# Nanobody design against the Gnk2-homologous domain of cysteine-rich repeat secretory protein 59

A phenylalanine on a strand near the target's N-terminus offers its ring to the binder, in a site that mixes tyrosines and isoleucines with charged residues. The target is the Gnk2-homologous domain of cysteine-rich repeat secretory protein 59 from Arabidopsis thaliana, and the binder is a 122-residue nanobody. Every structure and binding effect described here is computed, not measured.

Target sequence: HMDTFCIDSSRNTTGNTTYNKNLNTMLSTFRNQSSIVNNYNLTTGLASDTVYGMFLCTGDVNITTCNNCVKNATIEIVKNCTNHREAIIYYIDCMVRYSDKFF

Starting nanobody: EVQVVESGGGLVQPGGSLRLSCAASGFTSSDISLRFGWYRQAPGNQHERVAIITLSGGTAYPDSVKGRFTISRDNAKNTGYLQMNSLKSEDTAVYYCATTLLYPSFNVKTYWGQGTQVTVSS

Predicted structure:
Amino acid sequence: HMDTFCIDSSRNTTGNTTYNKNLNTMLSTFRNQSSIVNNYNLTTGLASDTVYGMFLCTGDVNITTCNNCVKNATIEIVKNCTNHREAIIYYIDCMVRYSDKFF
Amino acid sequence: EVQVVESGGGLVQPGGSLRLSCAASGFTSSDISLRFGWYRQAPGNQHERVAIITLSGGTAYPDSVKGRFTISRDNAKNTGYLQMNSLKSEDTAVYYCATTLLYPSFNVKTYWGQGTQVTVSS
Repeated sequence: HMDTFCIDSSRNTTGNTTYNKNLNTMLSTFRNQSSIVNNYNLTTGLASDTVYGMFLCTGDVNITTCNNCVKNATIEIVKNCTNHREAIIYYIDCMVRYSDKFF
Repeated sequence: EVQVVESGGGLVQPGGSLRLSCAASGFTSSDISLRFGWYRQAPGNQHERVAIITLSGGTAYPDSVKGRFTISRDNAKNTGYLQMNSLKSEDTAVYYCATTLLYPSFNVKTYWGQGTQVTVSS
């Protein structure tokens, strides 16, 4: 029930634990914020370790459905796109995107 | 410019069938339609999502139409379809199609049609 796009142009976070920490901080924040809002943008980190990201729930779901969707999406995006610096995941009820490029 | 046009609505008897089409145009071969969705609104009611299909072929339906409605897509034509069987008077509504595009920039945008009327009446 999901479509995942791992953007290969920026593969290689294996040796960059700071980027991965910033990404995990971002995704944890998305899990918390999706219990409050149905969309959210965030930037974590500094300089070359900066992560830009967002989540968006569809306008027709309640906040509980949104939160459940974002929790699942944030876990699956890193599982499916291991060591990618940019990825997007789409579920029926929400999407999550992160990138090392401002968007 | 991207356009979404529904067709196939009309008047049908209870128990009958209709097939709605959702033609999406105005995007390049580099754009990807991530999903098609069908929604409906009857007078005095809120919008109801009645079918979703993803790029990978995953589908979702609410209980009110499950087993009677089937969503499908033809990616070569950039077209989504909704097969509606065993129609009931409570299915009477304006049906809207939405498609969500993924651009090469990885931006995402959802486009809506203007709606097509479906009336189920004896």

Numbering runs sequentially along each chain and follows no antibody scheme. In the starting model, binder L34, L55 and L102 surround target F5, while binder R35, I52, T54 and A60 gather around target I92. Binder R49 forms salt bridges with target D60 and D93. The binder's CDR2 backbone hydrogen-bonds to target D3, and its CDR3 backbone to target R97. Each trial modifies the current lead, initially this design.

## Trial 1: L34→S and S105→D

The variant with L34→S in CDR1 and S105→D in CDR3 is predicted to be a worse binder than the current lead. Binder L34 normally rests against target F5 and Y90, and the S105 backbone bonds to target R97. The variant cannot be placed reliably, so its contacts are unknown. Serine probably covers the aromatic rings poorly, but either change could be responsible, and both are dropped.

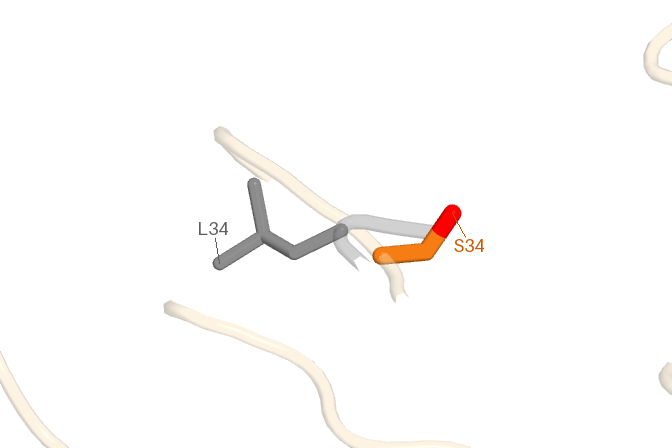
L34→S with the old binder overlaid on the new pose, the old side chain gray and the new one orange; target residues, blue in close-ups, are too distant to appear here. These views use one predicted model apiece and draw its polar contacts as dashes; some don't hold up in repeat predictions, and the text doesn't count them.

## Trial 2: F106→L

With F106→L in CDR3, the binder is expected to bind the target about the same. Binder F106 lies against target I7 and I88. Leucine keeps I7 and the backbone bond to target R97, and leans on R97 in place of I88. Binder S56 also gains hydrogen bonds to target H1 and M2. The aromatic ring seems dispensable, but the lead stays unchanged.

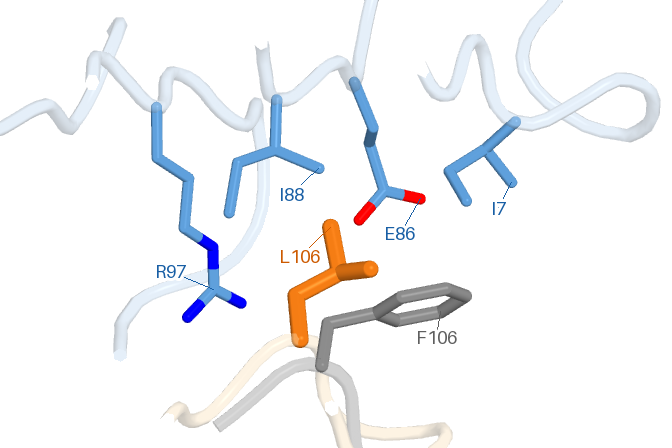
F106→L beside target I7, E86, I88 and R97.

## Trial 3: S105→A

With S105→A, the modelled association with the target deteriorates, and the change is discarded. Binder S105 bonds to target R97 through its backbone, which alanine also has, and no dependable pose emerges. The contacts do not explain the loss, though the serine hydroxyl may help shape CDR3.

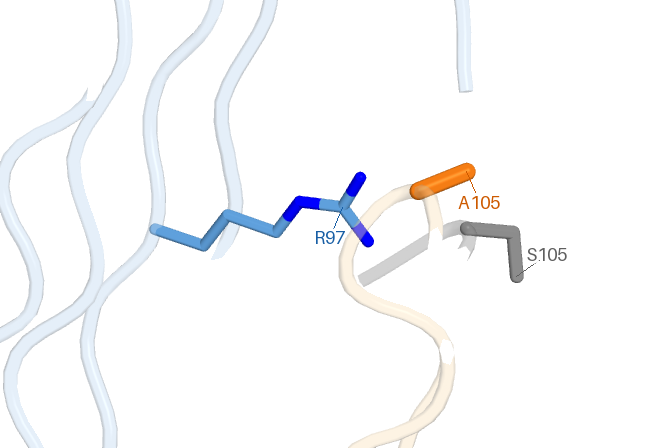
S105→A beside target R97.

## Trial 4: N107→D

In the presence of N107→D in CDR3, predicted binding appears unaffected. Both side chains only graze target R97, so the new charge forms no salt bridge. Binder R49 and S56 gain hydrogen bonds to the target backbone at I92 and H1, respectively, while binder L55 loses target F5 and S56 loses its side-chain bond to target D3. The lead is retained.

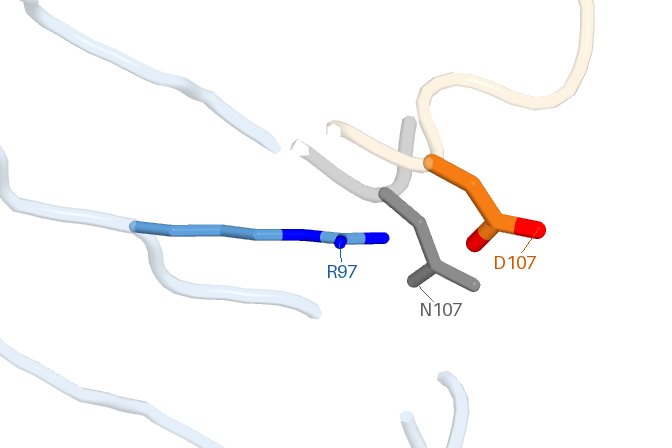
N107→D beside target R97.

## Trial 5: L34→E

In the L34→E variant, computed binding is weaker than in the current lead. Glutamate puts a charge where leucine meets target F5 and Y90, and the binder's placement becomes uncertain. Together with the serine variant, this suggests that the aromatic patch needs a nonpolar partner. L34 stays.

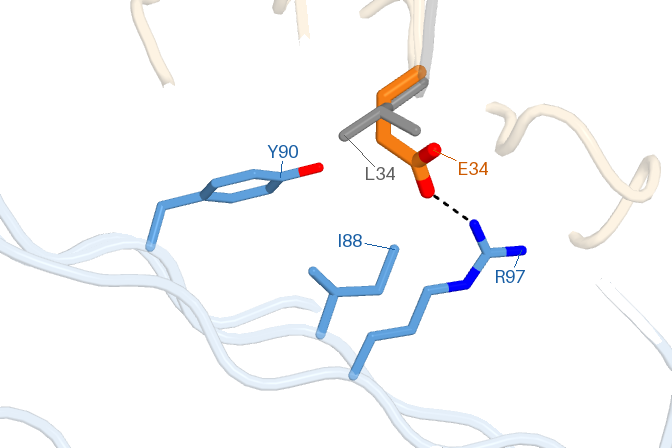
L34→E with target I88, Y90 and R97, the old binder overlaid on the new pose.

## Trial 6: F106→N

F106→N gives a binder predicted to be looser than the current lead, and it is set aside. Phenylalanine covers target I7 and I88, whereas the asparagine variant has no trustworthy pose. Since leucine is tolerated and is similar in size to asparagine, polarity is the likely problem.

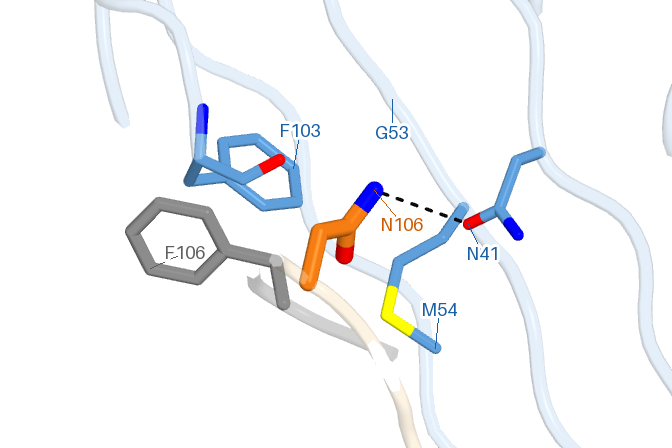
F106→N with target N41, G53, M54 and F103, the old binder overlaid on the new pose.

## Trial 7: T54→R and V108→R

The variant with T54→R in CDR2 and V108→R in CDR3 is a worse predicted binder than the current lead. Binder T54 sits against target I92, while V108 has no consistent partner. The new contacts cannot be established. A long, charged arginine may crowd I92, but the changes are not tested separately. Neither is kept.

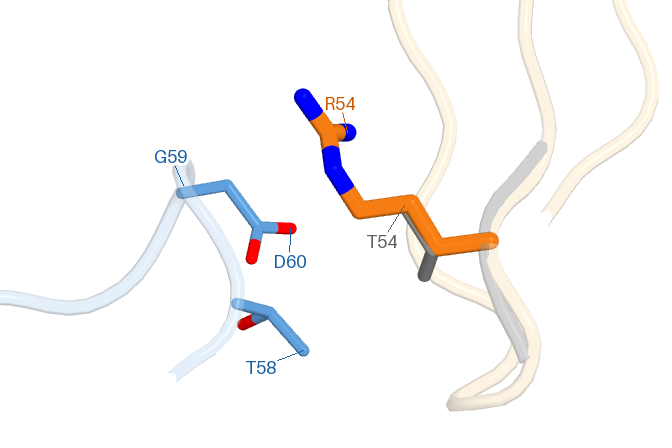
T54→R with target T58, G59 and D60, the old binder overlaid on the new pose.

## Trial 8: L55→Y

With L55→Y in CDR2, the binder is expected to bind about as well as the current lead. Tyrosine preserves the backbone bond to target D3 but gives up leucine's contact with target F5. Elsewhere, binder Y39 meets target D60 and binder F106 meets target R97, perhaps compensating. The lead remains the starting design.

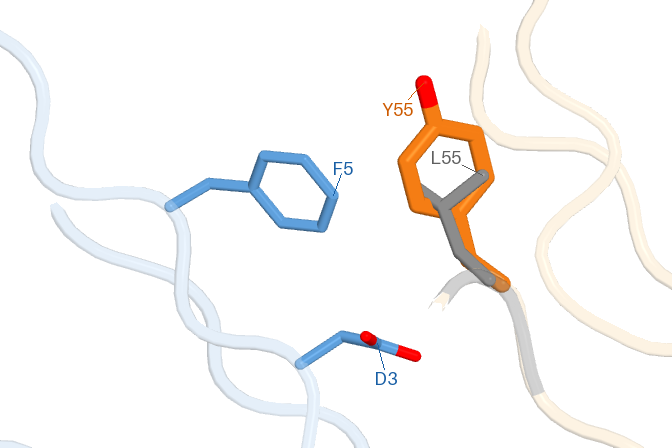
L55→Y beside target D3 and F5.

## Trial 9: S56→H

With S56→H in CDR2, the computed association deteriorates. Binder S56 holds target D3 through both its backbone and its hydroxyl, and the histidine variant finds no convincing placement. The bulkier ring probably cannot reproduce that close fit to the carboxylate, so serine stays.

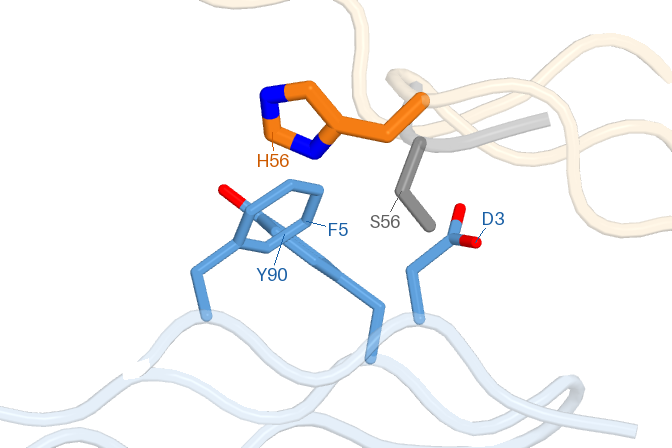
S56→H with target D3, F5 and Y90, the old binder overlaid on the new pose.

## Trial 10: L55→Y and F106→L

In the presence of both L55→Y and F106→L, predicted binding is enhanced, and this variant becomes the current lead. Binder Y55 contacts target F5, as leucine does, and also lies against target D3. Binder L106 retains target I7 and I88 and adds E86 and A87. The backbone bonds to target D3 and R97 persist. Neither change helps alone, so the gain belongs to the pair, which may let the two loops settle more closely onto the target's strands.

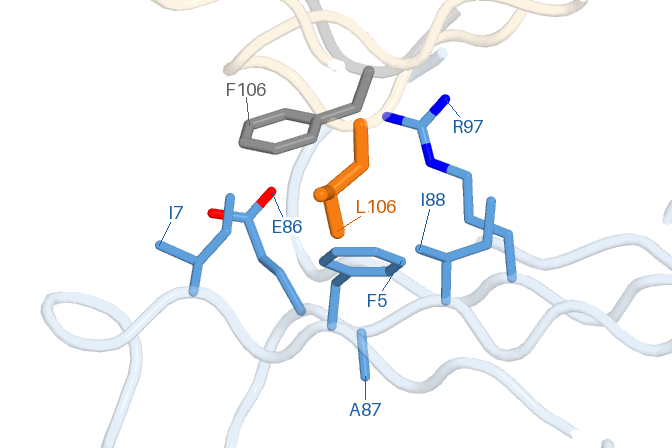
F106→L beside target F5, I7, E86, A87, I88 and R97.

## Trial 11: S56→I and L106→F

In the variant with S56→I and L106→F, modelled binding is far weaker than in the current lead. Isoleucine removes the hydroxyl that bonds to target H1 and D3, and phenylalanine replaces the leucine fitted against target I7, E86, A87 and I88. No reliable pose results. Earlier trials suggest that both losing serine and breaking up the Y55 and L106 pair could contribute. Both changes are dropped.

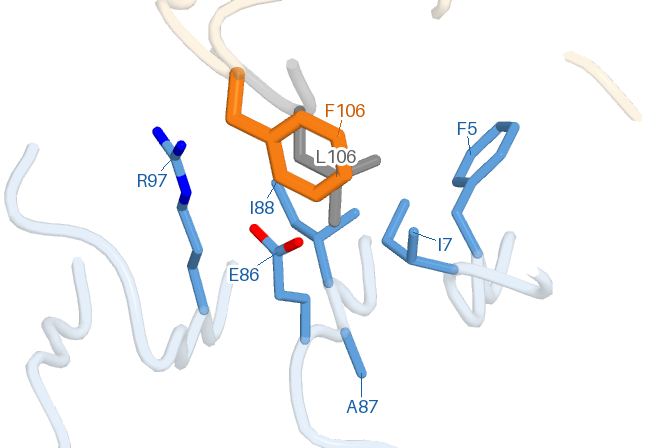
L106→F beside target F5, I7, E86, A87, I88 and R97.

## Trial 12: T100→D

T100→D in CDR3 yields a looser predicted binder and is not carried forward. Threonine only brushes target Y90, whereas aspartate presses against it and forms a hydrogen bond. Binder R35 also gains bonds to target T58 and Y90. However, binder I32 loses target F5, and binder V108 trades target Y90 for M95. The new bonds may not repay the lost nonpolar contacts and the cost of partly burying a charge.

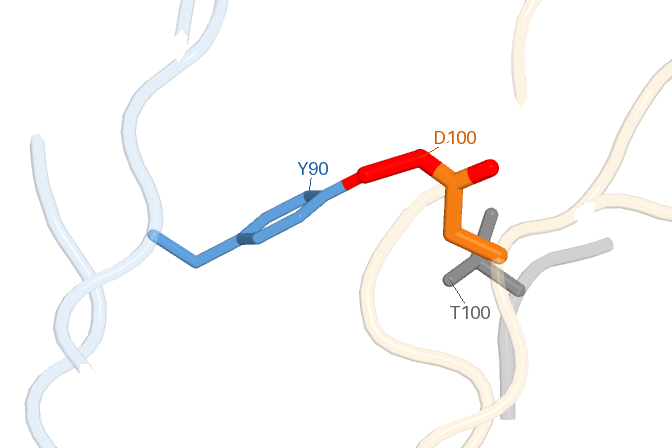
T100→D beside target Y90.

## Trial 13: S33→L

With S33→L in CDR1, the binder is predicted to bind slightly better, and the change joins the current lead. Neither residue makes lasting contact with the target, so contacts do not explain this small gain. An indirect effect on the loop carrying binder I32 and L34 is possible.

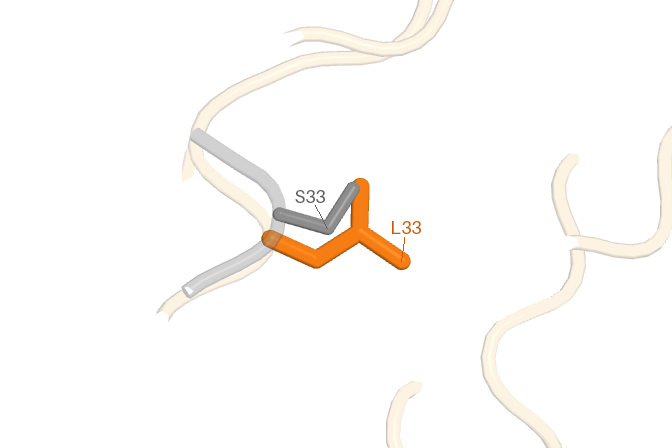
S33→L, with no target residue near enough to be drawn.

## Trial 14: N107→D

With N107→D, the modelled association improves, and the variant becomes the current lead. Binder N107 by now hydrogen-bonds to target R97, and aspartate turns that link into a salt bridge, although binder S56 loses its bond to target H1. The same change is neutral in trial 4, where the position hardly reaches R97. The charge apparently pays only once the loop brings it close to the arginine.

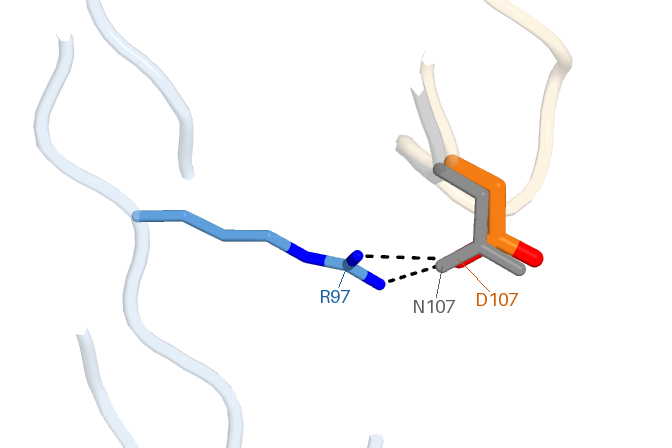
N107→D beside target R97.

## The design with S33→L, L55→Y, F106→L and N107→D

The best design overall carries these four changes. It is predicted to bind far better than the starting nanobody, with moderate confidence in the modelled interface.

Final nanobody: EVQVVESGGGLVQPGGSLRLSCAASGFTSSDILLRFGWYRQAPGNQHERVAIITYSGGTAYPDSVKGRFTISRDNAKNTGYLQMNSLKSEDTAVYYCATTLLYPSLDVKTYWGQGTQVTVSS

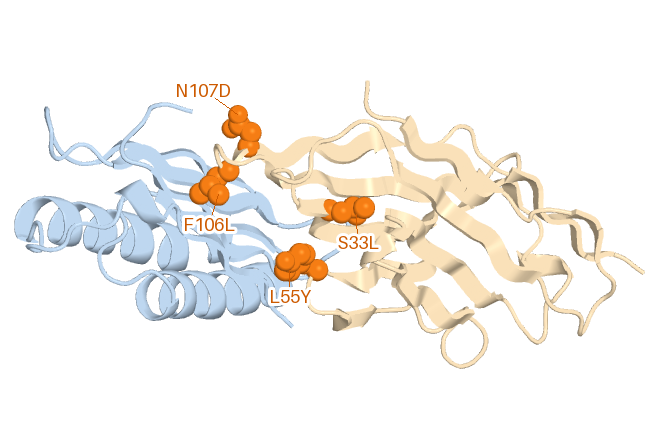
The final complex, with the target pale blue, the binder pale orange and the side chains from S33→L, L55→Y, F106→L and N107→D as orange spheres.

## What this target wants from a binder

The predictions favor nonpolar cover for the target's strands. Binder I32, L34, Y55 and L102 surround target F5, binder L34 and V108 meet target Y90, and binder L106 spans target I7 and E86 to I88. Tyrosine at 55 and leucine at 106 are favored as a pair. Binder R35, T54 and A60 enclose target I92.

Around this core, the models favor well-placed polar groups: a small hydroxyl side chain at binder 56 for target D3, serine at binder 105, and an aspartate at binder 107 when it can reach target R97. Binder R49 keeps a salt bridge with target D60, though no trial tests it.

The predictions argue against polar replacements at binder 34 and 106, bulk at 56, alanine at 105, aspartate at 100, and arginines at 54 and 108 together. They also favor retesting neutral changes after the interface has shifted.